# Reading an antibody interface with ribosomal protein uL23

Target, large ribosomal subunit protein uL23: MSSDPRDVLLAPVISEKSYGLLDQNKYTFLVPPESNKTQIKIAVEKVFNVRVLDVNTINRQGKRKRTRRGWGQRKNTKRAIVTVAPGDRIDIFGPPVS

Starting antibody Fv: VH: EVQLVESGGGLIQPGGSLRLSCAASGFTFDIYPMSWVRQAPGKGLEWVSVIYLLGGTSYADSVKGRFTISRDNSKNTLYLQMSSLRAEDTAVYYCARRPFTWLDYWGQGTMVTVSS VL: DIQMTQSPFTLSASVGDRVTITCRASQSVRNRVNWYQQKPGKAPKLLIYATDILESGVPSRFSGSESGTDFTLTISSLQPEDFATYYCQQNNKLPSTFGQGTKVEIK

Here is the predicted structure of the unmutated complex.
């Protein structure tokens, strides 16, 4: 079984909401729908060597759409909001506000 | 297939300027920090600069104030504007993708030679 | 700045040998050490990130480890395609810094 953190941490989520959470040391990632909070915590702590205090997940059901053969459904997605302990940070979004 | 292709290198006199470009394809460019790394002939690797997702930048002390990293996400292109070039800036310049804290894909590099 | 002191500078080895390359950080870099392989005339290639995680497609004969501020790249059984120059990199603090490189040559 691959334990590669890139199988769990698919992409950062960049939005007005996720940007606002950076001030609270909270980081939002796209994760596989089948992942759980423990897997996400382990992946973040291994990749970034930070202490994770909390993981909140948001499941998003794919919207139905019309196709030539009837209804189809877009792929489900899952997002994780990861809270990192004070003194640690994840730097891919940029330097901290001083 | 992830590809990074640098261009814009060449021979330039000291004090001159060049702009390097790095064309990206095969991935969603705007969700990755990007870096420049250089290698002088026969020497090791030296980190030059990074640009982060929200536009923040950082530079090695040796180039700070002379080089500017930028990106155009609509063109999937990373830039390095170099000015006040010195002989010690002579190197192959690589662009590299930075998913988190490592550089997973590198271009083949473009050579900059600064010589009288 | 954090210095990454890589040793040895040059290493002669035969196919099948166990090869060990060490990189010492001048201060704590947590697990934020990466290893790259570079062949002549080519761009570097990521081998190991976050101290000990293999990049996709890298053979399992490569491994990474740490003890304090000493970081080690190990090739358990050297193959002909492994003759190259290897670099460590810390990316815990800016400026990011590389080791001087270790050239692995055929004996």
């Amino acid at each position: 079984m691959s334990s590669d953190p890139r199988d769990v941490l698919l992409a950062p989520v960049i939005s007005e909401k996720s940007y606002g959470l950076l001030d609270q040391n909270k980081y939002t990632f796209l994760v596989p729908p089948e992942s759980n909070k423990t897997q996400i915590k382990i992946a973040v702590e291994k990749v970034f060597n930070v202490r994770v205090l909390d993981v909140n997940t948001i499941n998003r059901q794919g919207k139905r759409k019309r196709t030539r053969r009837g209804w189809g459904q877009r792929k489900n997605t899952k997002r994780a909001i990861v809270t990192v302990a004070p003194g640690d940070r994840i730097d891919i979004f940029g330097p901290p506000v001083s | 297939e992830v590809q990074l292709v640098e261009s814009g290198g060449g021979l330039i006199q000291p004090g001159g300027s060049l702009r390097l470009s790095c064309a990206a394809s095969g991935f969603t460019f705007d969700i990755y920090p990007m870096s420049w790394v250089r290698q002088a002939p026969g020497k090791g690797l030296e980190w030059v600069s990074v640009i982060y997702l929200l536009g923040g930048t950082s530079y090695a002390d040796s180039v700070k104030g002379r080089f500017t990293i930028s990106r155009d996400n609509s063109k999937n292109t990373l830039y390095l504007q170099m000015s006040s070039l010195r002989a010690e800036d002579t190197a192959v310049y690589y662009c590299a993708r930075r998913p988190f804290t490592w550089l997973d894909y590198w271009g083949q590099g473009t050579m900059v030679t600064v010589s009288s | 700045d954090i210095q990454m002191t890589q040793s040895p500078f040059t290493l002669s080895a035969s196919v099948g040998d166990r090869v060990t390359i060490t990189c010492r950080a001048s201060q704590s870099v947590r697990n934020r050490v990466n290893w790259y392989q570079q062949k002549p005339g080519k761009a570097p290639k990521l081998l190991i990130y976050a101290t000990d995680i293999l990049e996709s497609g890298v053979p399992s004969r490569f491994s990474g480890s740490e003890s304090g501020t000493d970081f080690t790249l190990t090739i358990s059984s050297l193959q002909p395609e492994d003759f190259a120059t290897y670099y460590c990199q810390q990316n815990n603090k800016l400026p990011s810094t590389f080791g001087q490189g270790t050239k692995v040559e055929i004996k």

The site combines a largely hydrophobic patch of the target (Pro12, Ile14, Tyr19, Phe29, Val47, Phe48, Ile92 and Phe93) with charged residues such as Arg6, Lys46 and Asp91. Numbering runs sequentially along each chain, not by an antibody scheme.

Every structure and every effect on binding here comes from computation, not experiment. Each variant is built on, and compared with, the best design so far, called the baseline.

## The heavy-chain loops around target Asp91 and Ile92

Problem: Heavy-chain Tyr52 lies along the target from Asp91 to Pro95. Explain briefly how Y52W changes binding.

Solution: It is predicted to boost binding, and Y52W enters the baseline. Tryptophan covers the same stretch except Phe93, while heavy-chain Ile31 gains contact with target Pro12. The broader ring may suit this loop, though the contacts show no clear advantage.

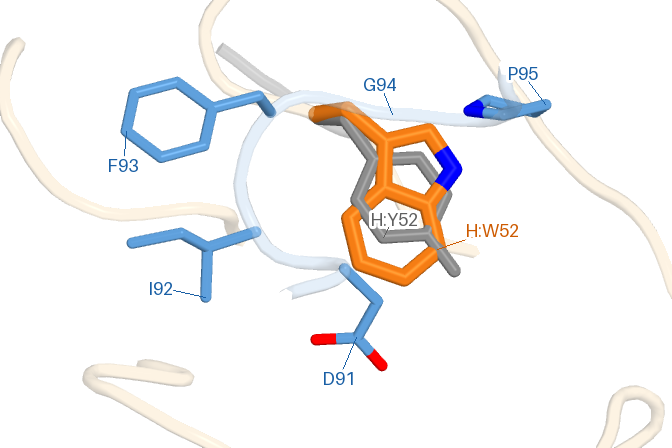
Heavy-chain Y52W, with the old side chain in gray, the new one in orange and target Asp91 to Pro95 in blue. The close-ups each come from a single predicted structure, whose polar contacts are dashed; only those that persist from model to model count as bonds in the text.

Problem: Heavy-chain Arg98 forms a salt bridge with target Asp91. Light-chain Arg30 touches target Asn49 and pairs with Asp88, while light-chain Ser56 grazes target Arg6. How do heavy-chain R98H and light-chain R30S and S56W change affinity?

Solution: They probably lower it, so the baseline stays. His98 makes no lasting contact, Ser30 keeps Asn49 but loses Asp88, and Trp56 still only grazes Arg6. The lost charge pairs are plausible causes.

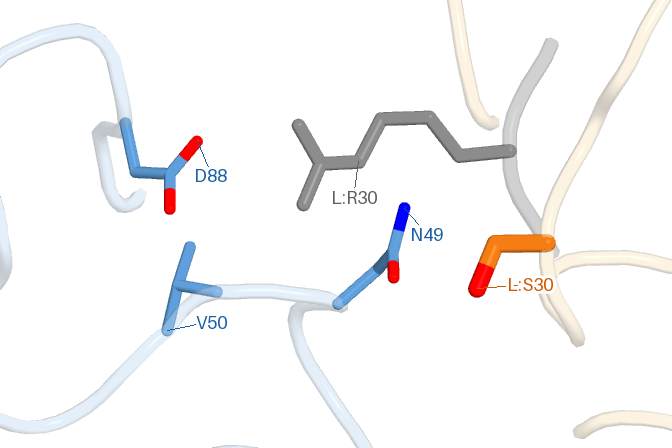
Light-chain R30S beside target Asn49, Val50 and Asp88.

Problem: Is the binder improved by heavy-chain R98Q alone, which replaces the arginine paired with target Asp91?

Solution: It appears not; predicted binding worsens, and Arg98 stays. Neutral glutamine finds no stable partner, and heavy-chain Trp52 also loses touch with Asp91. The salt bridge seems useful in this setting.

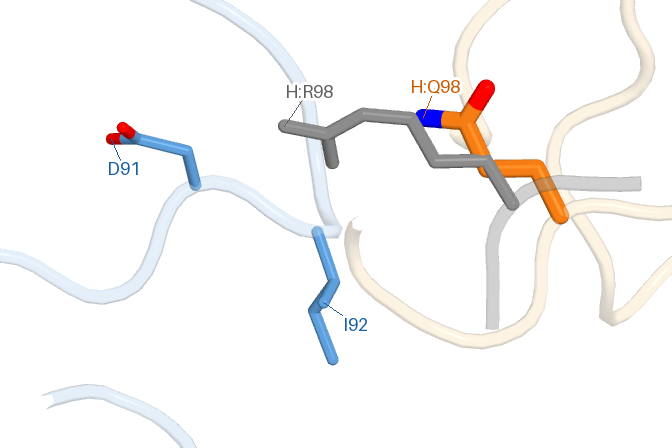
Heavy-chain R98Q near target Asp91 and Ile92.

## The hydrophobic patch and its rim

Problem: Heavy-chain Leu54 rests on target Tyr19 and Phe93; light-chain Asn92 has no lasting target contact. Explain how heavy-chain L54F with light-chain N92S changes binding.

Solution: The pair boosts predicted binding and joins the baseline. Phe54 additionally reaches target Ile14 and Leu22, and heavy-chain Thr101 gains a hydrogen bond to the backbone of target Val47. Ser92 makes no steady contact. Fuller hydrophobic coverage may help, but neither substitution is tested alone.

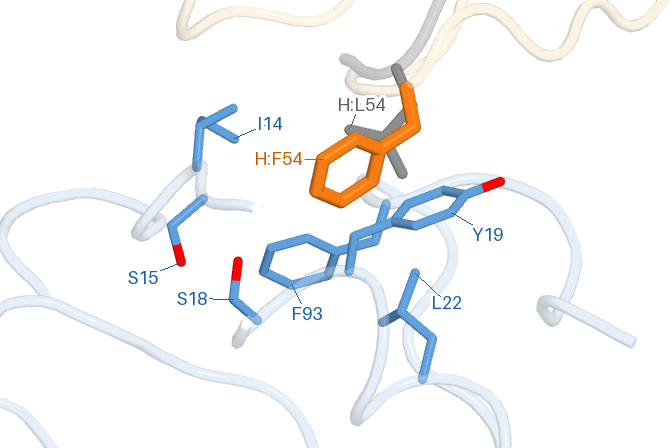
Heavy-chain L54F among target Ile14, Tyr19, Leu22 and Phe93.

Problem: Heavy-chain Leu53 nestles against target Pro12, Ile14, Ile92 and Phe93, with a backbone hydrogen bond to Ile92. Heavy-chain Phe100 contacts target Leu9, Phe29, Val47, Phe48 and Ile92. Light-chain Tyr49 hydrogen-bonds to target Asp4 and leans on Arg6. How do heavy-chain L53R and F100K with light-chain Y49P change affinity?

Solution: They probably lower it sharply, and all are discarded. The complex cannot be modelled reliably. Burying charges among nonpolar residues is likely costly, and proline may distort the framework strand.

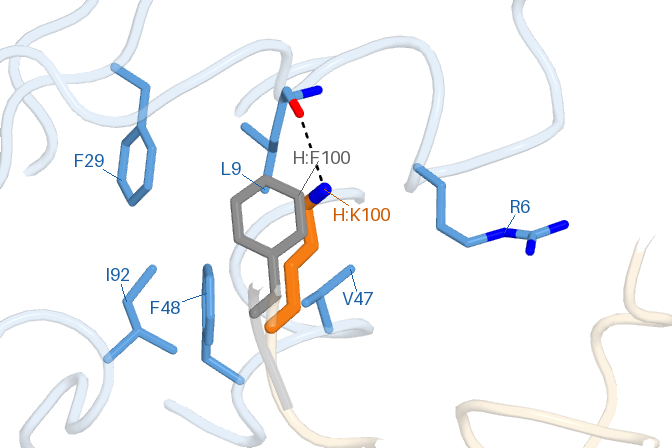
Heavy-chain F100K with target Leu9, Phe29, Val47, Phe48 and Ile92.

Problem: Heavy-chain Trp52 covers target Asp91, Ile92, Gly94 and Pro95. Light-chain Arg32 contacts target Phe48 and Asn49 and pairs with Asp91. Is the binder improved by heavy-chain W52Y with light-chain R32N?

Solution: It appears not; predicted binding hardly changes, and the baseline stands. Tyr52 loses Pro95, and Asn32 merely brushes the target. The contacts do not explain the tie, which suggests that tryptophan's earlier advantage depends on context.

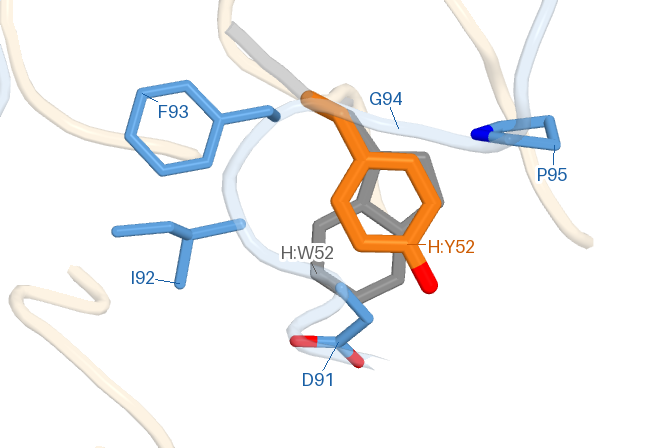
Heavy-chain W52Y along target Asp91 to Pro95.

## CDR-H3 and target Arg6

Problem: Heavy-chain Arg98 pairs with target Asp91, heavy-chain Pro99 skims target Ile92, and light-chain Tyr49 meets target Asp4 and Arg6. Explain how heavy-chain R98F and P99E with light-chain Y49A change binding.

Solution: They leave predicted binding about as is and are not kept. Phe98 and Ala49 lack stable contacts, but Glu99 forms a salt bridge with Arg6. That new charge pair may offset the losses.

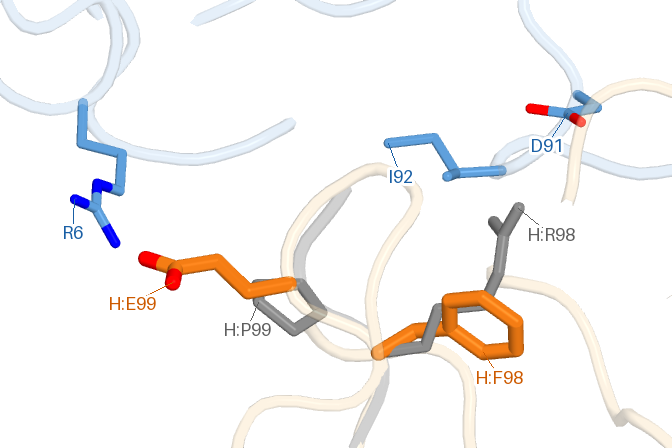
Heavy-chain P99E and R98F with target Arg6, Asp91 and Ile92.

Problem: Heavy-chain Asp104 has no lasting target contact. How does D104E change affinity?

Solution: It probably lowers it, so the baseline stays. The longer glutamate only brushes target Arg6, while heavy-chain Thr101 and light-chain Ala50 lose hydrogen bonds to target Val47 and Lys46. Here it may unsettle its neighbors without gaining a partner.

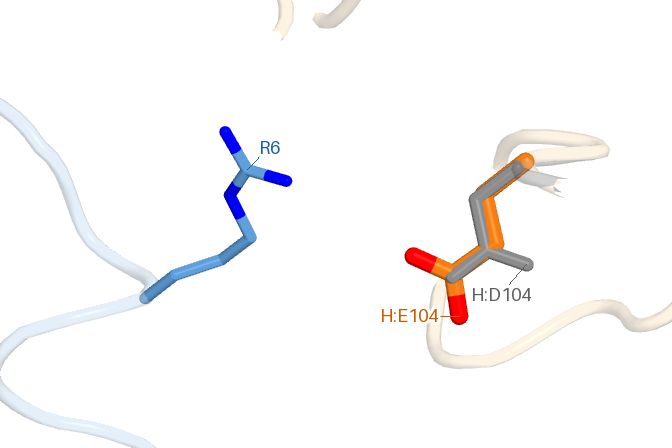
Heavy-chain D104E near target Arg6.

## CDR-H2 and the surrounding loops

Problem: Heavy-chain Leu53 sits among target Pro12, Ile14, Ile92 and Phe93; light-chain Arg32 meets target Phe48, Asn49 and Asp91. Is the binder improved by heavy-chain L53V with light-chain R32K?

Solution: It appears not; predicted binding worsens greatly, and both are dropped. Val53 loses Pro12 and Ile92, including the backbone hydrogen bond, and Lys32 loses Asp91. Since the earlier variant lacking Arg32 holds level, the shorter valine is the likelier cause.

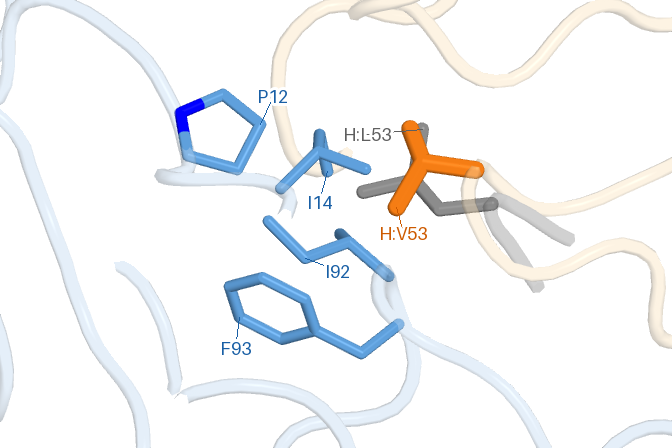
Heavy-chain L53V against target Pro12, Ile14, Ile92 and Phe93.

Problem: Heavy-chain Asp30 and Asp104 make no stable target contacts, and light-chain Asn31 touches target Lys46. Explain how heavy-chain D30Y and D104E with light-chain N31L change binding.

Solution: They boost predicted binding, and all enter the baseline. Tyr30 reaches target Ile14, Glu104 now forms a salt bridge with target Arg6, and Leu31 skims target Asn49. Light-chain Arg32 leaves Asp91 to hydrogen-bond with the backbone of target Glu45 and Lys46, despite the nearby like charge. Added packing and charge pairing may both help; D104E, unfavorable alone, seems to depend on its surroundings.

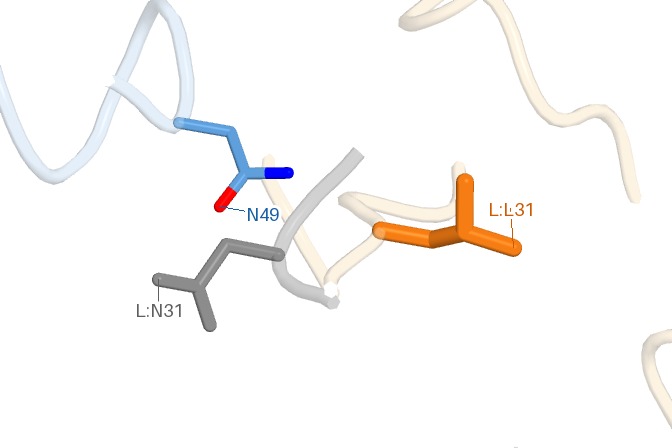
Light-chain N31L near target Asn49, with the old binder laid onto the new pose.

Problem: Heavy-chain Leu53 occupies the hydrophobic patch, and heavy-chain Glu104 pairs with target Arg6. How do L53N and E104R change affinity?

Solution: They probably lower it steeply, and neither is kept. No dependable binding arrangement emerges. Asparagine likely suits the nonpolar patch poorly, and arginine would repel Arg6.

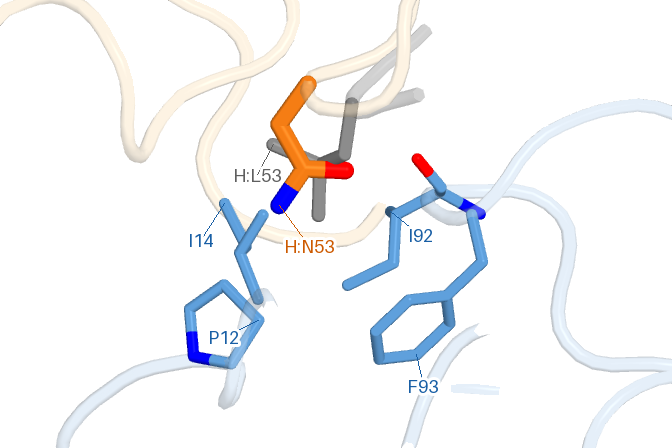
Heavy-chain L53N with target Pro12, Ile14, Ile92 and Phe93, the variant laid onto the earlier design's pose.

Problem: Heavy-chain Trp52, Leu53 and Arg98 together engage target Asp91 to Gly94, with Leu53 also reaching Pro12 and Ile14. Is the binder improved by W52R, L53R and R98K?

Solution: It appears not; predicted binding is far worse, and the baseline stands. Again the model cannot place the binder with confidence. Adjacent arginines probably cannot replace hydrophobic packing, even with Asp91 nearby.

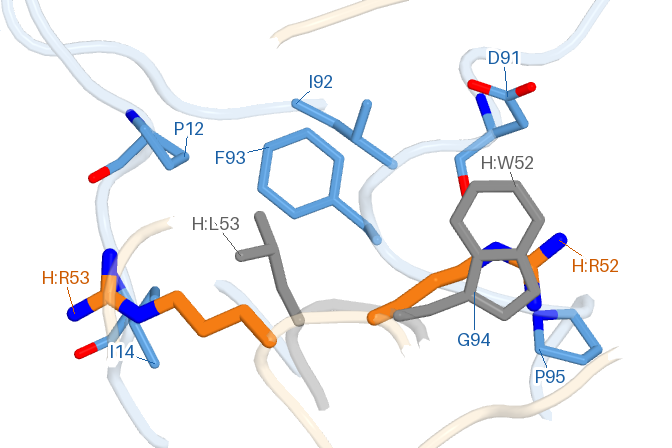
Heavy-chain L53R and W52R with target Pro12, Ile14 and Asp91 to Pro95, the variant laid onto the earlier design's pose.

## The edges of the site

Problem: Heavy-chain Pro99 lightly touches target Ile92, and light-chain Ser56 grazes target Arg6. Explain how heavy-chain P99D with light-chain S56Y changes binding.

Solution: The pair boosts predicted binding and joins the baseline. Asp99 has no stable contact, and Tyr56 still only grazes Arg6, so direct contacts do not account for the gain.

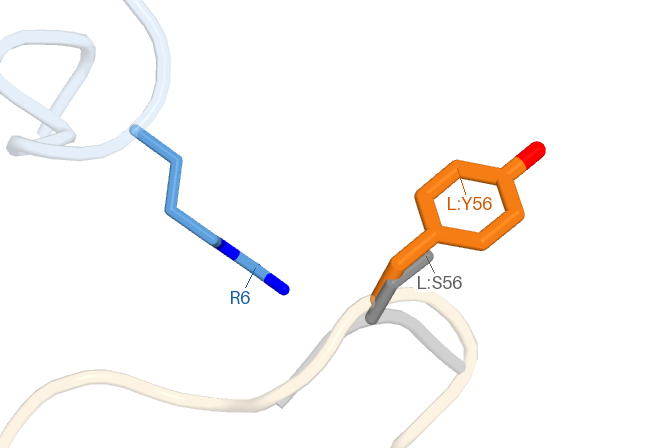
Light-chain S56Y near target Arg6.

Problem: Heavy-chain Phe54 spans target Ile14, Tyr19, Leu22 and Phe93; light-chain Arg30 touches and hydrogen-bonds to target Asn49. How do heavy-chain F54L and light-chain R30I change affinity?

Solution: They probably leave it about unchanged and are not adopted. Leu54 retains only Tyr19, while Ile30 preserves the Asn49 contacts, whose hydrogen bond involves backbone. Phenylalanine's wider reach may therefore be dispensable here.

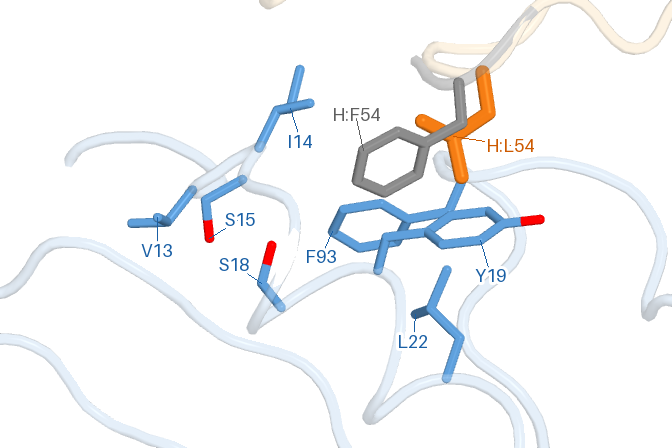
Heavy-chain F54L among target Ile14, Tyr19, Leu22 and Phe93.

Problem: Light-chain Tyr49 hydrogen-bonds to target Asp4 and Arg6 and rests against Arg6. Is the binder improved by Y49F?

Solution: It appears not; the prediction barely moves, and Tyr49 stays. Phenylalanine loses the hydrogen bonds but lies against target Pro5 and Arg6, suggesting that the hydroxyl adds little overall.

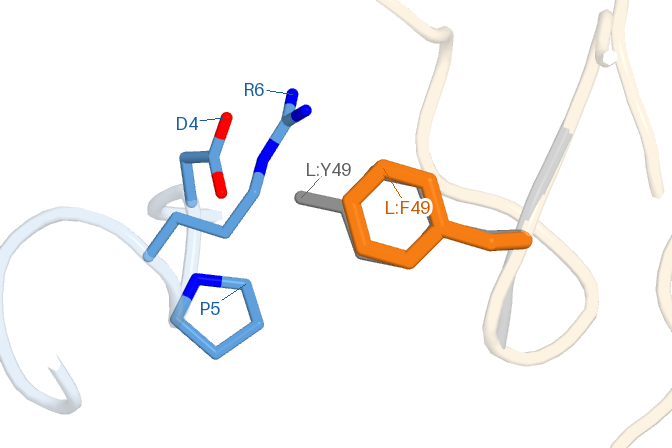
Light-chain Y49F beside target Asp4, Pro5 and Arg6.

## What this target wants

The best design carries heavy-chain D30Y, Y52W, L54F, P99D and D104E with light-chain N31L, S56Y and N92S. It is predicted to bind far better than the start.

Final sequence: VH: EVQLVESGGGLIQPGGSLRLSCAASGFTFYIYPMSWVRQAPGKGLEWVSVIWLFGGTSYADSVKGRFTISRDNSKNTLYLQMSSLRAEDTAVYYCARRDFTWLEYWGQGTMVTVSS VL: DIQMTQSPFTLSASVGDRVTITCRASQSVRLRVNWYQQKPGKAPKLLIYATDILEYGVPSRFSGSESGTDFTLTISSLQPEDFATYYCQQNSKLPSTFGQGTKVEIK

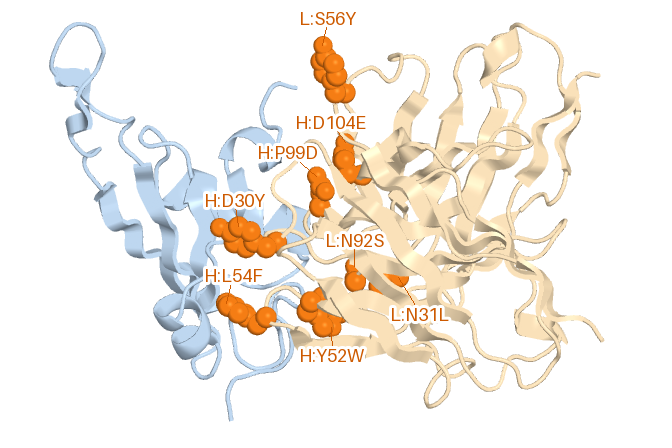
The final complex, with the target in pale blue, the binder in pale orange and side chains that differ from the start as orange spheres.

The predictions favor a hydrophobic heavy-chain core. Leu53 fits among target Pro12, Ile14, Ile92 and Phe93, and every variant replacing it fares far worse, although none changes it alone. Around it, they favor an aromatic ring at heavy-chain position 52 and phenylalanine or leucine at 54. Heavy-chain Tyr30 covers target Ile14, and heavy-chain Phe100 rests on target Phe29, Val47 and Phe48.

At the rim, they favor complementary charges: heavy-chain Arg98 for target Asp91, and acidic residues such as heavy-chain Glu104 for target Arg6, provided a salt bridge actually forms. Light-chain Asp52 and Glu55, never varied, pair with target Lys46 and Arg6. Light-chain positions 30 and 49 appear more forgiving.

The models argue against shortening heavy-chain Leu53, placing polar or charged side chains in the hydrophobic core, facing target Arg6 with positive charge, and giving up the heavy-chain salt bridge to Asp91 without compensation.